The target was mycothiol acetyltransferase from Actinomycetota.

Target sequence: MGEDDFDDVLIRGAAVSDAARIAAVHIRSWRQAYAGIVPSTHLAALDEADRTRRWEADLRSGPQDDVRTWIAESGQQLLGFATLGPSRDEDAERGDVEIYSIYLDPGTWGRGVARDLMRTLLHEVPAGVTVRLWVMADNERARHFYRRHGFAPDGAERLDEIGGAEVLEVRYRRG

Starting nanobody, numbered sequentially rather than by an antibody scheme: DVQLQASGGGSVQAGGSLRLSCVASQNILSRYYMGWYRQVPGSQRERVALIRGDYPEYAGSVEGRFTISRDNAKNSIYLQMNNLKPEDSAVYYCRAIGVFSYWGQGTQVTVSS

Modelled complex:
Amino acid sequence: MGEDDFDDVLIRGAAVSDAARIAAVHIRSWRQAYAGIVPSTHLAALDEADRTRRWEADLRSGPQDDVRTWIAESGQQLLGFATLGPSRDEDAERGDVEIYSIYLDPGTWGRGVARDLMRTLLHEVPAGVTVRLWVMADNERARHFYRRHGFAPDGAERLDEIGGAEVLEVRYRRG
Amino acid sequence: DVQLQASGGGSVQAGGSLRLSCVASQNILSRYYMGWYRQVPGSQRERVALIRGDYPEYAGSVEGRFTISRDNAKNSIYLQMNNLKPEDSAVYYCRAIGVFSYWGQGTQVTVSS
């Protein structure tokens, strides 16, 4: 089965009422992405109700923090989400932005959803503004995807700790 | 998961000072936009101060009176609150801002006139 777009995909700004669907996709995506990297007990312990409450707080706070989340949905199904905000890096200049993540529900990759979310995020970035992101060094699919959208590694690396496991991440930059 | 532990709240007379502390369970200060927020019952949490690297930002209502700082070695951020006013009374929360932000449990600050 080749790359097919979903019918009737809508991309819009997330509302607080979307928190439960976002949390569910977030947890499923994490479990898939970190299987075999992070202890299975940590992944199993992810609590959807707790994550929903945290997302509700974040979405309510987002406007005052310039943190924005978009969702991609088809009918009642949330296919993915993406978050853009101020760069969190110590070497960032004022005005620099960062893609905090793009997460898709498992099984959704390769159907144009991530591309549409990325295009939406990039349209919101003013001309001349640098966009950064961090990606796992071993995540070849994500690294390839970012290169297709004009990102390239900028030489920065870090070790992130996720569930007690060290994960090497590389920074990518566009602009 | 990151856990944030906020402390240092208490009761003080107007004009007094307090220092809040927030300790993260993981080494995250270089990877997160960190900050302090406060909430009065019946209201949304409002931003008080943020810090990214060495660059602080403040709400207008606290600028010049509050100072946010960080200590990467202790995996901590702080909020020094001087010249406190009754309108500063609130539950104060620390936060690591991200895709999935982490919020600390609050610490109560009460300023008597």
């Amino acid at each position: 089965m080749g790359e097919d777009d979903f019918d009737d995909v809508l991309i819009r700004g997330a509302a607080v009422s979307d928190a439960a669907r976002i949390a569910a996709v977030h947890i499923r995506s994490w479990r898939q992405a970190y299987a075999g990297i992070v202890p299975s007990t940590h992944l199993a312990a992810l609590d959807e109700a707790d994550r929903t409450r945290r997302w509700e707080a974040d979405l309510r706070s987002g406007p005052q923090d310039d943190v924005r989340t978009w969702i991609a949905e088809s009918g009642q199904q949330l296919l993915g989400f993406a978050t853009l905000g101020p760069s969190r890096d110590e070497d960032a200049e004022r005005g620099d932005v960062e893609i905090y993540s793009i997460y898709l529900d498992p099984g959704t990759w390769g159907r144009g959803v991530a591309r549409d979310l990325m295009r939406t995020l990039l349209h919101e970035v003013p001309a001349g503004v640098t966009v950064r992101l961090w990606v796992m060094a071993d995540n070849e699919r994500a690294r390839h995807f970012y290169r297709r959208h004009g990102f390239a590694p900028d030489g920065a690396e870090r070790l992130d700790e996720i569930g007690g496991a060290e994960v090497l991440e590389v920074r990518y930059r566009r602009g | 998961d990151v856990q944030l532990q906020a402390s240092g709240g208490g009761s003080v007379q107007a004009g007094g000072s307090l220092r809040l502390s927030c300790v993260a369970s993981q080494n995250i200060l270089s990877r997160y936009y960190m900050g302090w927020y406060r909430q009065v019952p019946g209201s949304q949490r409002e931003r008080v101060a943020l810090i990214r690297g060495d660059y602080p930002e403040y709400a207008g209502s606290v600028e010049g009176r509050f100072t946010i700082s960080r200590d990467n070695a202790k995996n901590s951020i702080y909020l020094q609150m001087n010249n406190l006013k009754p309108e500063d009374s609130a539950v104060y929360y620390c936060r690591a801002i991200g895709v999935f932000s982490y919020w600390g449990q609050g610490t109560q600050v009460t300023v008597s006139s």

Every structure and outcome here was predicted by computer, and none was measured in a laboratory.

Trial 1 changed the binder's arginine 31 to tyrosine, glutamate 57 to serine and arginine 95 to threonine. Arg31 in CDR1 had formed a salt bridge with target Asp160, Glu57 had grazed target Arg94, and Arg95 in CDR3 had paired with target Asp58 and Asp65. The result was a large predicted loss. The variant could not be placed reliably, perhaps because it had shed positive charges that faced acidic residues.

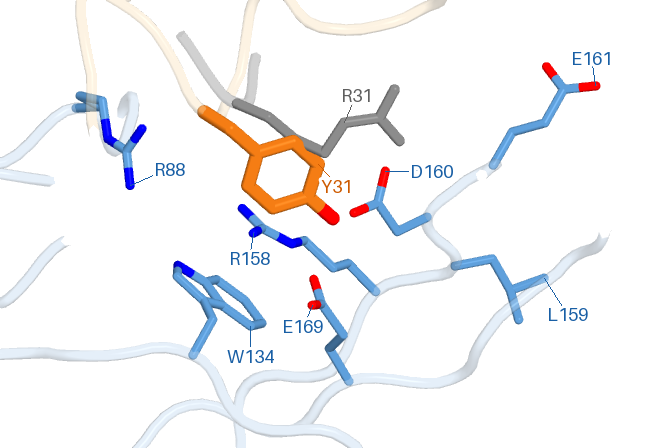
Arginine 31 to tyrosine near target Arg158 and Asp160, with the old side chain gray, the new one orange and target residues blue. These views use one predicted model apiece and draw its polar contacts as dashes; the text goes by what most predictions agree on, which may be fewer bonds.

Trial 2 changed arginine 52 to lysine, serine 101 to proline and tyrosine 102 to isoleucine. Arg52 had hydrogen-bonded to the backbone of target Ser87, Ser101 had bonded to target Asp58, and Tyr102 had brushed target Arg51 and Arg54. This variant badly underperformed the start in silico and had no dependable pose. Proline lacks both serine's hydroxyl and its backbone NH, making it a plausible but unproven culprit.

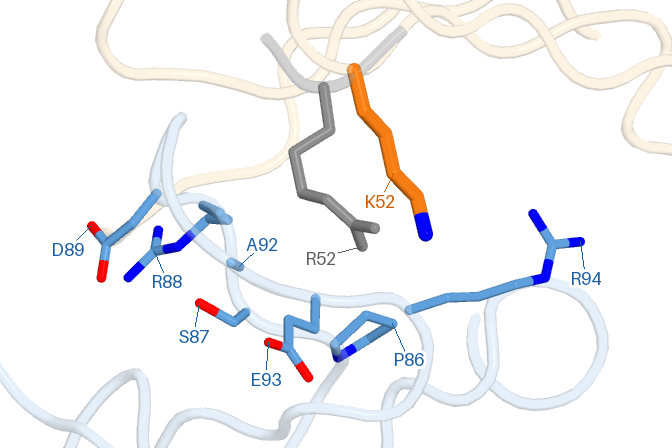
Arginine 52 to lysine, beside target Ser87, Arg88 and Asp89.

Trial 3 changed arginine 31 to glutamate, glycine 98 to glutamine and phenylalanine 100 to lysine. Arg31 had paired with target Asp160, Gly98 had skimmed target Arg88 and Tyr100, and Phe100 had nestled among target His26, Arg51, Arg54 and Trp55. A far weaker binder was predicted. No trustworthy pose emerged, possibly because the glutamate and lysine would each have faced like charges.

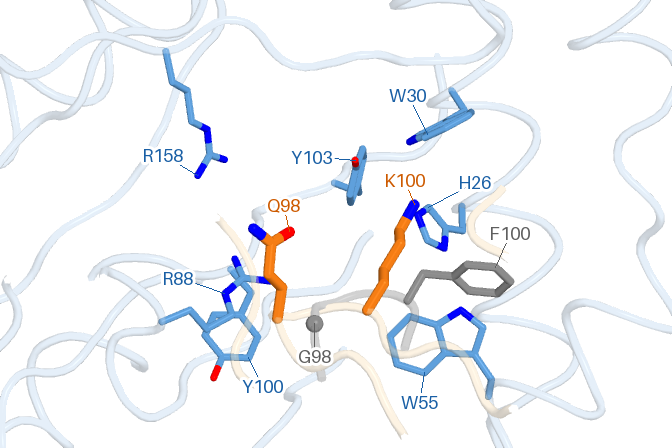
Phenylalanine 100 to lysine and glycine 98 to glutamine, with target His26, Trp55, Arg88 and Tyr100.

Trial 4 changed only phenylalanine 100 to leucine, in that pocket of target His26, Arg51, Arg54 and Trp55. It brought a large predicted gain and became the current lead. Leucine kept the same neighbors, and binder Ser101 added a backbone hydrogen bond to target Arg54. The smaller, more flexible side chain probably fitted better than the ring.

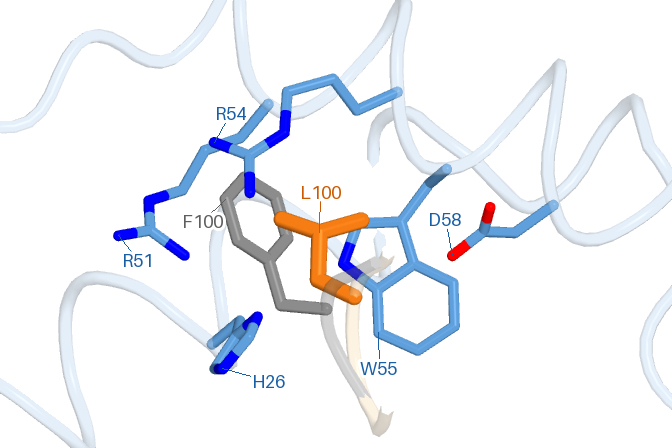
Phenylalanine 100 to leucine, among target His26, Arg51, Arg54 and Trp55.

Trial 5 changed tyrosine 32 to asparagine, tyrosine 33 to tryptophan and serine 101 to tyrosine. Tyr32 had grazed target Arg88, Tyr33 had rested on target Pro86, and Ser101 had bonded to target Arg54 and Asp58. In silico, the variant fell far below the current lead. Trp33 bonded to the backbone of target Ser87, but Tyr101 lost serine's hydrogen bonds, and binder Arg95 lost its bridge to target Asp65. Added bulk may have disturbed this polar network.

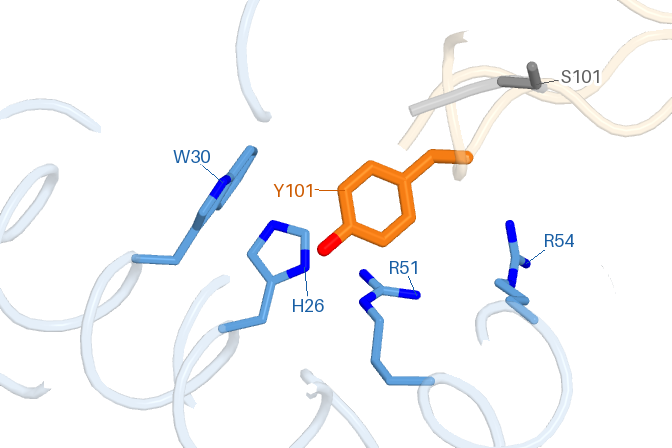
Serine 101 to tyrosine, near target Arg51 and Arg54.

Trial 6 changed leucine 29 to phenylalanine, tyrosine 33 to phenylalanine and tyrosine 55 to asparagine. Leu29 had lacked a lasting contact, Tyr33 had leaned on target Pro86, and Tyr55 had just reached target Ala92. The prediction hardly moved, so the current lead stayed. Phe29 brushed target Glu90, Phe33 lay against target Arg88, and Asn55 had no regular partner. The hydroxyl at position 33 seemed dispensable.

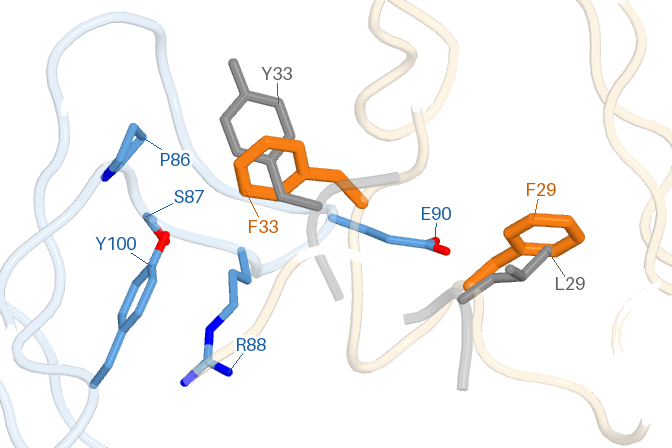
Tyrosine 33 and leucine 29 each to phenylalanine, with target Pro86, Arg88 and Glu90.

Trial 7 changed arginine 31 to tyrosine, tyrosine 33 to glutamate and leucine 100 to tyrosine. On the target, the old residues had touched Arg158 and Asp160, Pro86, and the Trp55 pocket, respectively. A predicted loss followed. The binder adopted a different pose, with its Tyr31 on target Ala57 and Arg60, its Glu33 paired with target Arg54, and its Tyr100 bonded to target Thr83 and Ser101. The larger ring may have suited the original pocket poorly, though the rearrangement obscured each edit's role.

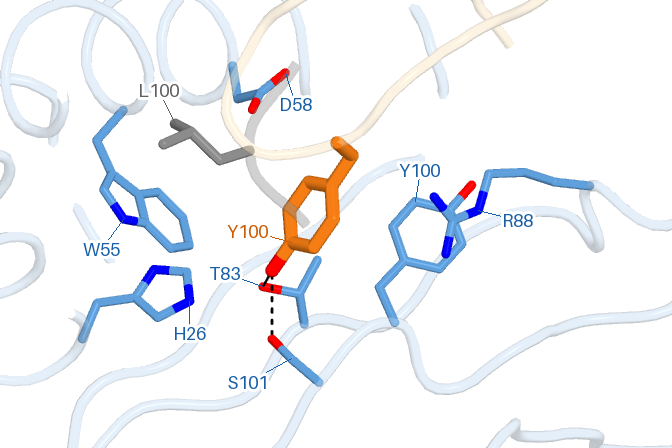
Leucine 100 to tyrosine, with target Trp55, Asp58, Thr83 and Ser101.

Trial 8 changed tyrosine 32 to phenylalanine, tyrosine 33 to aspartate and glycine 98 to tyrosine. Tyr33 had covered target Pro86, while the other two had made only glancing contacts, including with target Arg88. The variant was expected to be a weaker binder. Asp33 met target Arg88, but neither new ring gained much purchase. Binder Val99 left target Trp55 and binder Arg70 lost its bridge to target Glu90, suggesting poorer seating.

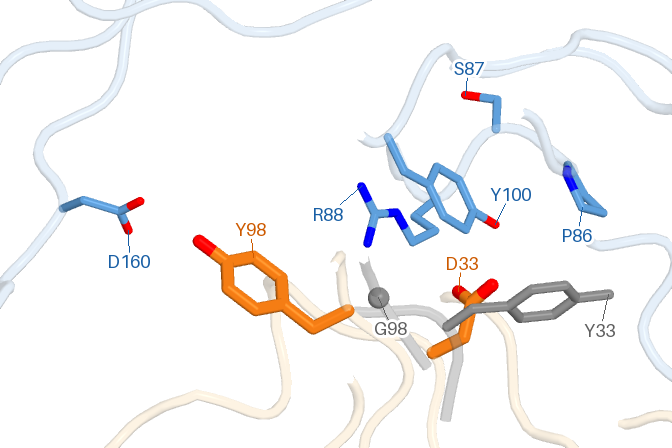
Tyrosine 33 to aspartate and glycine 98 to tyrosine, near target Pro86, Arg88 and Tyr100.

Trial 9 changed arginine 31 to asparagine, leucine 50 to isoleucine and arginine 95 to serine. Arg31 had bridged to target Asp160, Leu50 had grazed target Asp65, and Arg95 had held target Asp58, Ser61 and Asp65. The predicted loss was large. Asn31 still touched target Arg158, but Ile50 and Ser95 had no stable partners, and binder Trp103 lost its hydrogen bond to target Asp58. Leaving that acidic patch without its arginine was the likeliest cause.

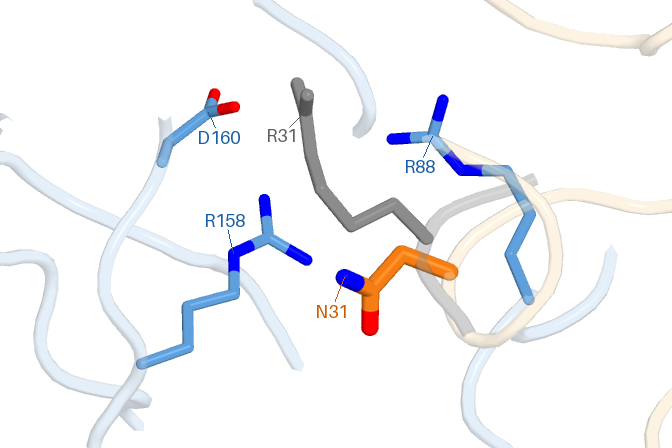
Arginine 31 to asparagine, beside target Arg88, Arg158 and Asp160.

Trial 10 changed tyrosine 33 to phenylalanine, proline 56 to threonine and valine 99 to proline. Tyr33 had touched target Pro86, Pro56 had made no consistent contact, and Val99 had lain against target Trp55, Tyr100 and Ser101. The variant outperformed the current lead in silico and replaced it, carrying these edits forward with Leu100. Phe33 spanned target Pro86 and Arg88, Pro99 met target Trp55, Thr83 and Tyr100, and Thr56 stayed unengaged. In CDR2, Arg52 gained bonds to the backbone of target Asp89 and Ala92, and Tyr55 settled on target Arg94. Stiffening CDR3 while freeing CDR2 may have helped, but no single edit could be credited.

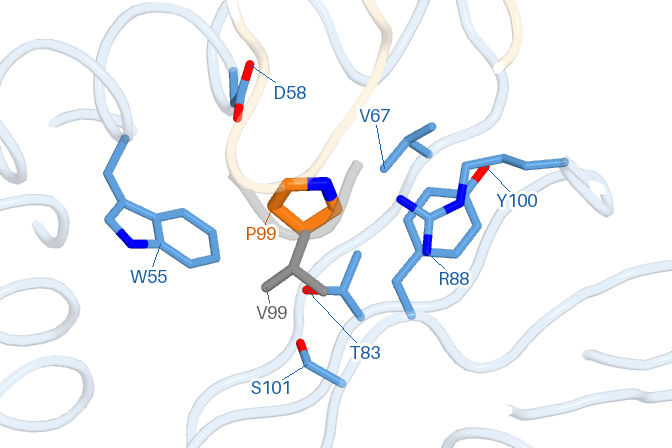
Valine 99 to proline, among target Trp55, Thr83 and Tyr100.

Trial 11 changed serine 30 to asparagine, glycine 53 to serine and proline 99 to isoleucine. Ser30 and Gly53 had skimmed target Glu90, and Pro99 had sat against target Trp55, Thr83 and Tyr100. This combination underperformed in silico. Asn30 and Ser53 pressed on target Glu90, which lost its bridge to binder Arg70. Ile99 touched target Tyr100 and Ser101 but missed Trp55 and Thr83. Either disturbance could have contributed.

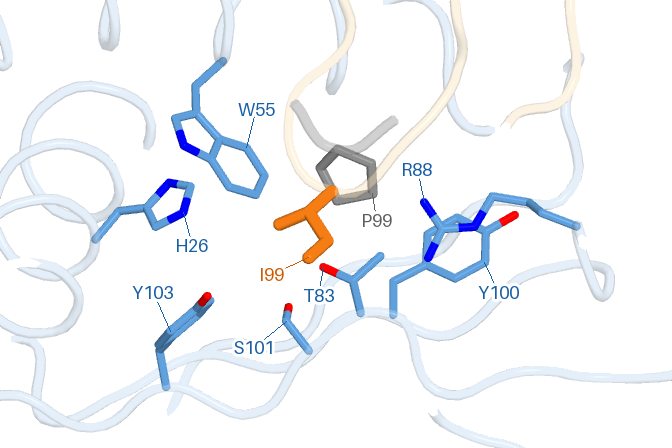
Proline 99 to isoleucine, with target Trp55, Thr83, Tyr100 and Ser101.

Trial 12 changed aspartate 54 to glycine, tyrosine 55 to arginine and leucine 100 to isoleucine. Asp54 had lacked a regular partner, Tyr55 had rested on target Arg94, and Leu100 had filled the target's Trp55 pocket. Weaker binding was predicted. Ile100 kept the pocket contacts and Arg55 bonded to the backbone of target Ala92, but binder Arg52 lost contacts with target Arg88, Asp89 and Ala92. A loosened CDR2 or isoleucine's different branching might have been responsible.

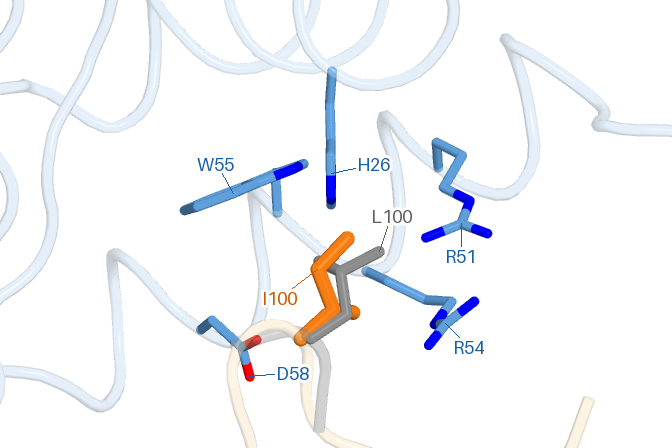
Leucine 100 to isoleucine, among target His26, Arg51, Arg54 and Trp55.

Trial 13 changed arginine 31 to tyrosine alone. The arginine had paired with target Asp160 while lying against the like-charged target Arg158. Predicted binding was essentially unchanged, and the edit was not kept. Tyr31 made no lasting contact, so the salt bridge had apparently been worth little, perhaps offset by repulsion. In hindsight, this pointed to the other edits in trial 1.

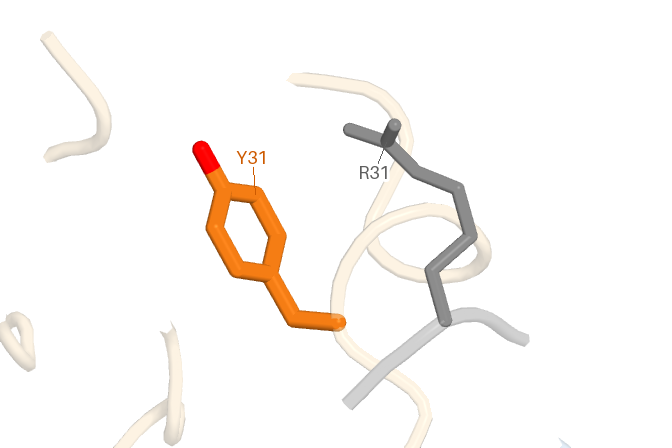
Arginine 31 to tyrosine on the binder.

Trial 14 changed glycine 53 to tyrosine, where glycine had only brushed target Glu90. The variant ran level with the current lead in silico and was set aside. The ring lay against target Glu90 and binder Arg31 gained hydrogen bonds, but binder Arg70 lost its salt bridge and binder Arg52 its bond to target Ala92. These changes plausibly cancelled out.

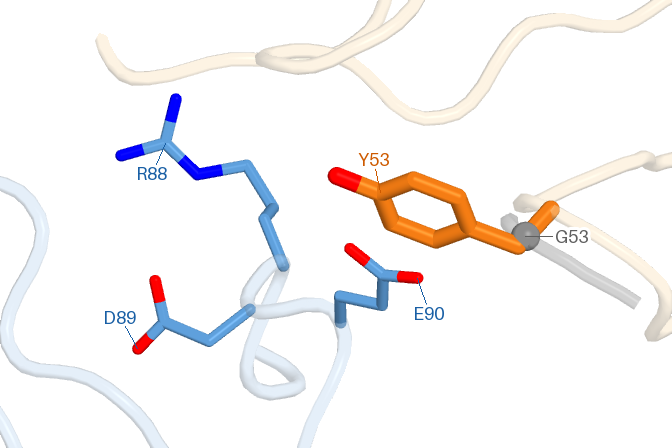
Glycine 53 to tyrosine, beside target Arg88, Asp89 and Glu90.

Trial 15 changed arginine 95 to glutamine. The arginine had formed salt bridges with target Asp58 and Asp65 and a hydrogen bond with target Ser61. This lone edit caused a large predicted loss. Shorter and uncharged, glutamine only grazed target Asp58 and Ser61. The patch appeared to need arginine's reach and charge, consistent with the threonine and serine variants of trials 1 and 9.

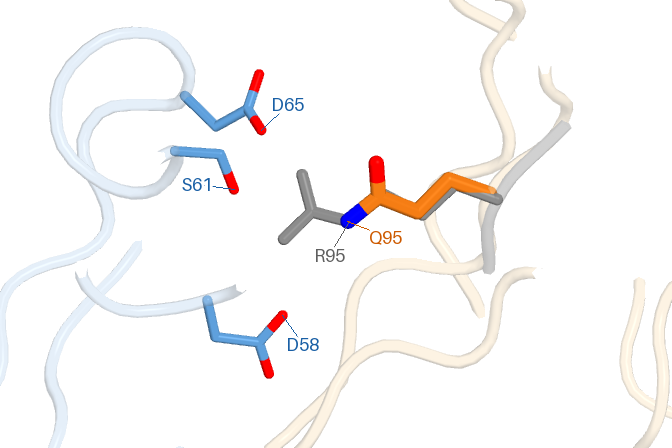
Arginine 95 to glutamine, facing target Asp58, Ser61 and Asp65.

Trial 16 changed leucine 100 to phenylalanine, where leucine had touched target His26, Arg51, Arg54 and Trp55. The reversion underperformed in silico. The ring touched the same residues, and binder Asp1 even gained a salt bridge to target Arg54, so contacts alone did not explain the loss. As in trial 4, shape probably mattered.

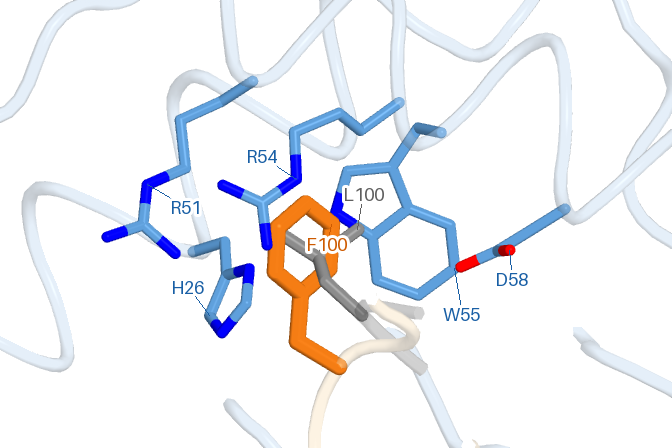
Leucine 100 to phenylalanine, among target His26, Arg51, Arg54 and Trp55.

Trial 17 changed tyrosine 55 to arginine, isoleucine 97 to glycine and leucine 100 to isoleucine. Tyr55 had leaned on target Arg94, Ile97 had grazed target Arg88, and Leu100 had occupied the target's Trp55 pocket. The outcome was a predicted loss. The new residues kept those contacts, but binder Phe33 left target Pro86, and binder Arg52 lost its bonds to target Asp89 and Ala92. The echo of trial 12 suggested an indirect cost from one or both shared edits.

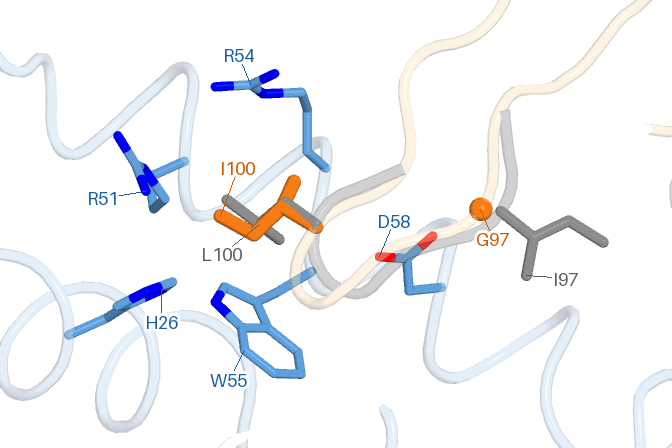
Leucine 100 to isoleucine and isoleucine 97 to glycine, with target His26, Arg54 and Trp55.

The best design overall came from trial 10 and carried Phe33, Thr56, Pro99 and Leu100. It was expected to be a far stronger binder than the start, although its modelled interface was only moderately confident.

Final sequence: DVQLQASGGGSVQAGGSLRLSCVASQNILSRYFMGWYRQVPGSQRERVALIRGDYTEYAGSVEGRFTISRDNAKNSIYLQMNNLKPEDSAVYYCRAIGPLSYWGQGTQVTVSS

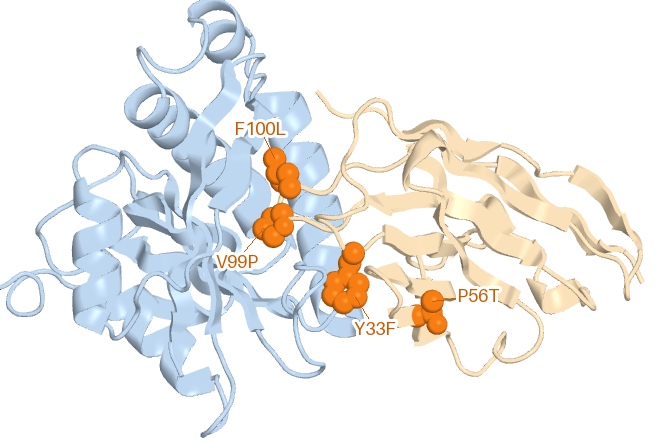
The final complex, with the target pale blue, the binder pale orange and side chains that differ from the start as orange spheres.

The predictions most clearly favored arginine at binder position 95, reaching target Asp58, Ser61 and Asp65, and leucine at 100, fitted among target His26, Arg51, Arg54 and Trp55. With less certainty, because edits came together, they favored a small hydrogen-bonding serine at 101, proline at 99 against target Trp55, phenylalanine or tyrosine at 33 near target Pro86, and arginine at 52 along the target loop from Ser87 to Ala92. Binder framework residues Tyr37, Arg45 and Arg47 held the target's Gln64 and Asp65 patch but were never varied. Binder positions 31 and 53 tolerated tyrosine without benefit. The predictions argued against short, neutral residues at 95, aromatic rings at 100, and combinations that disturbed the hydrogen bonds of binder Ser101 or pulled binder Arg52 away from its loop.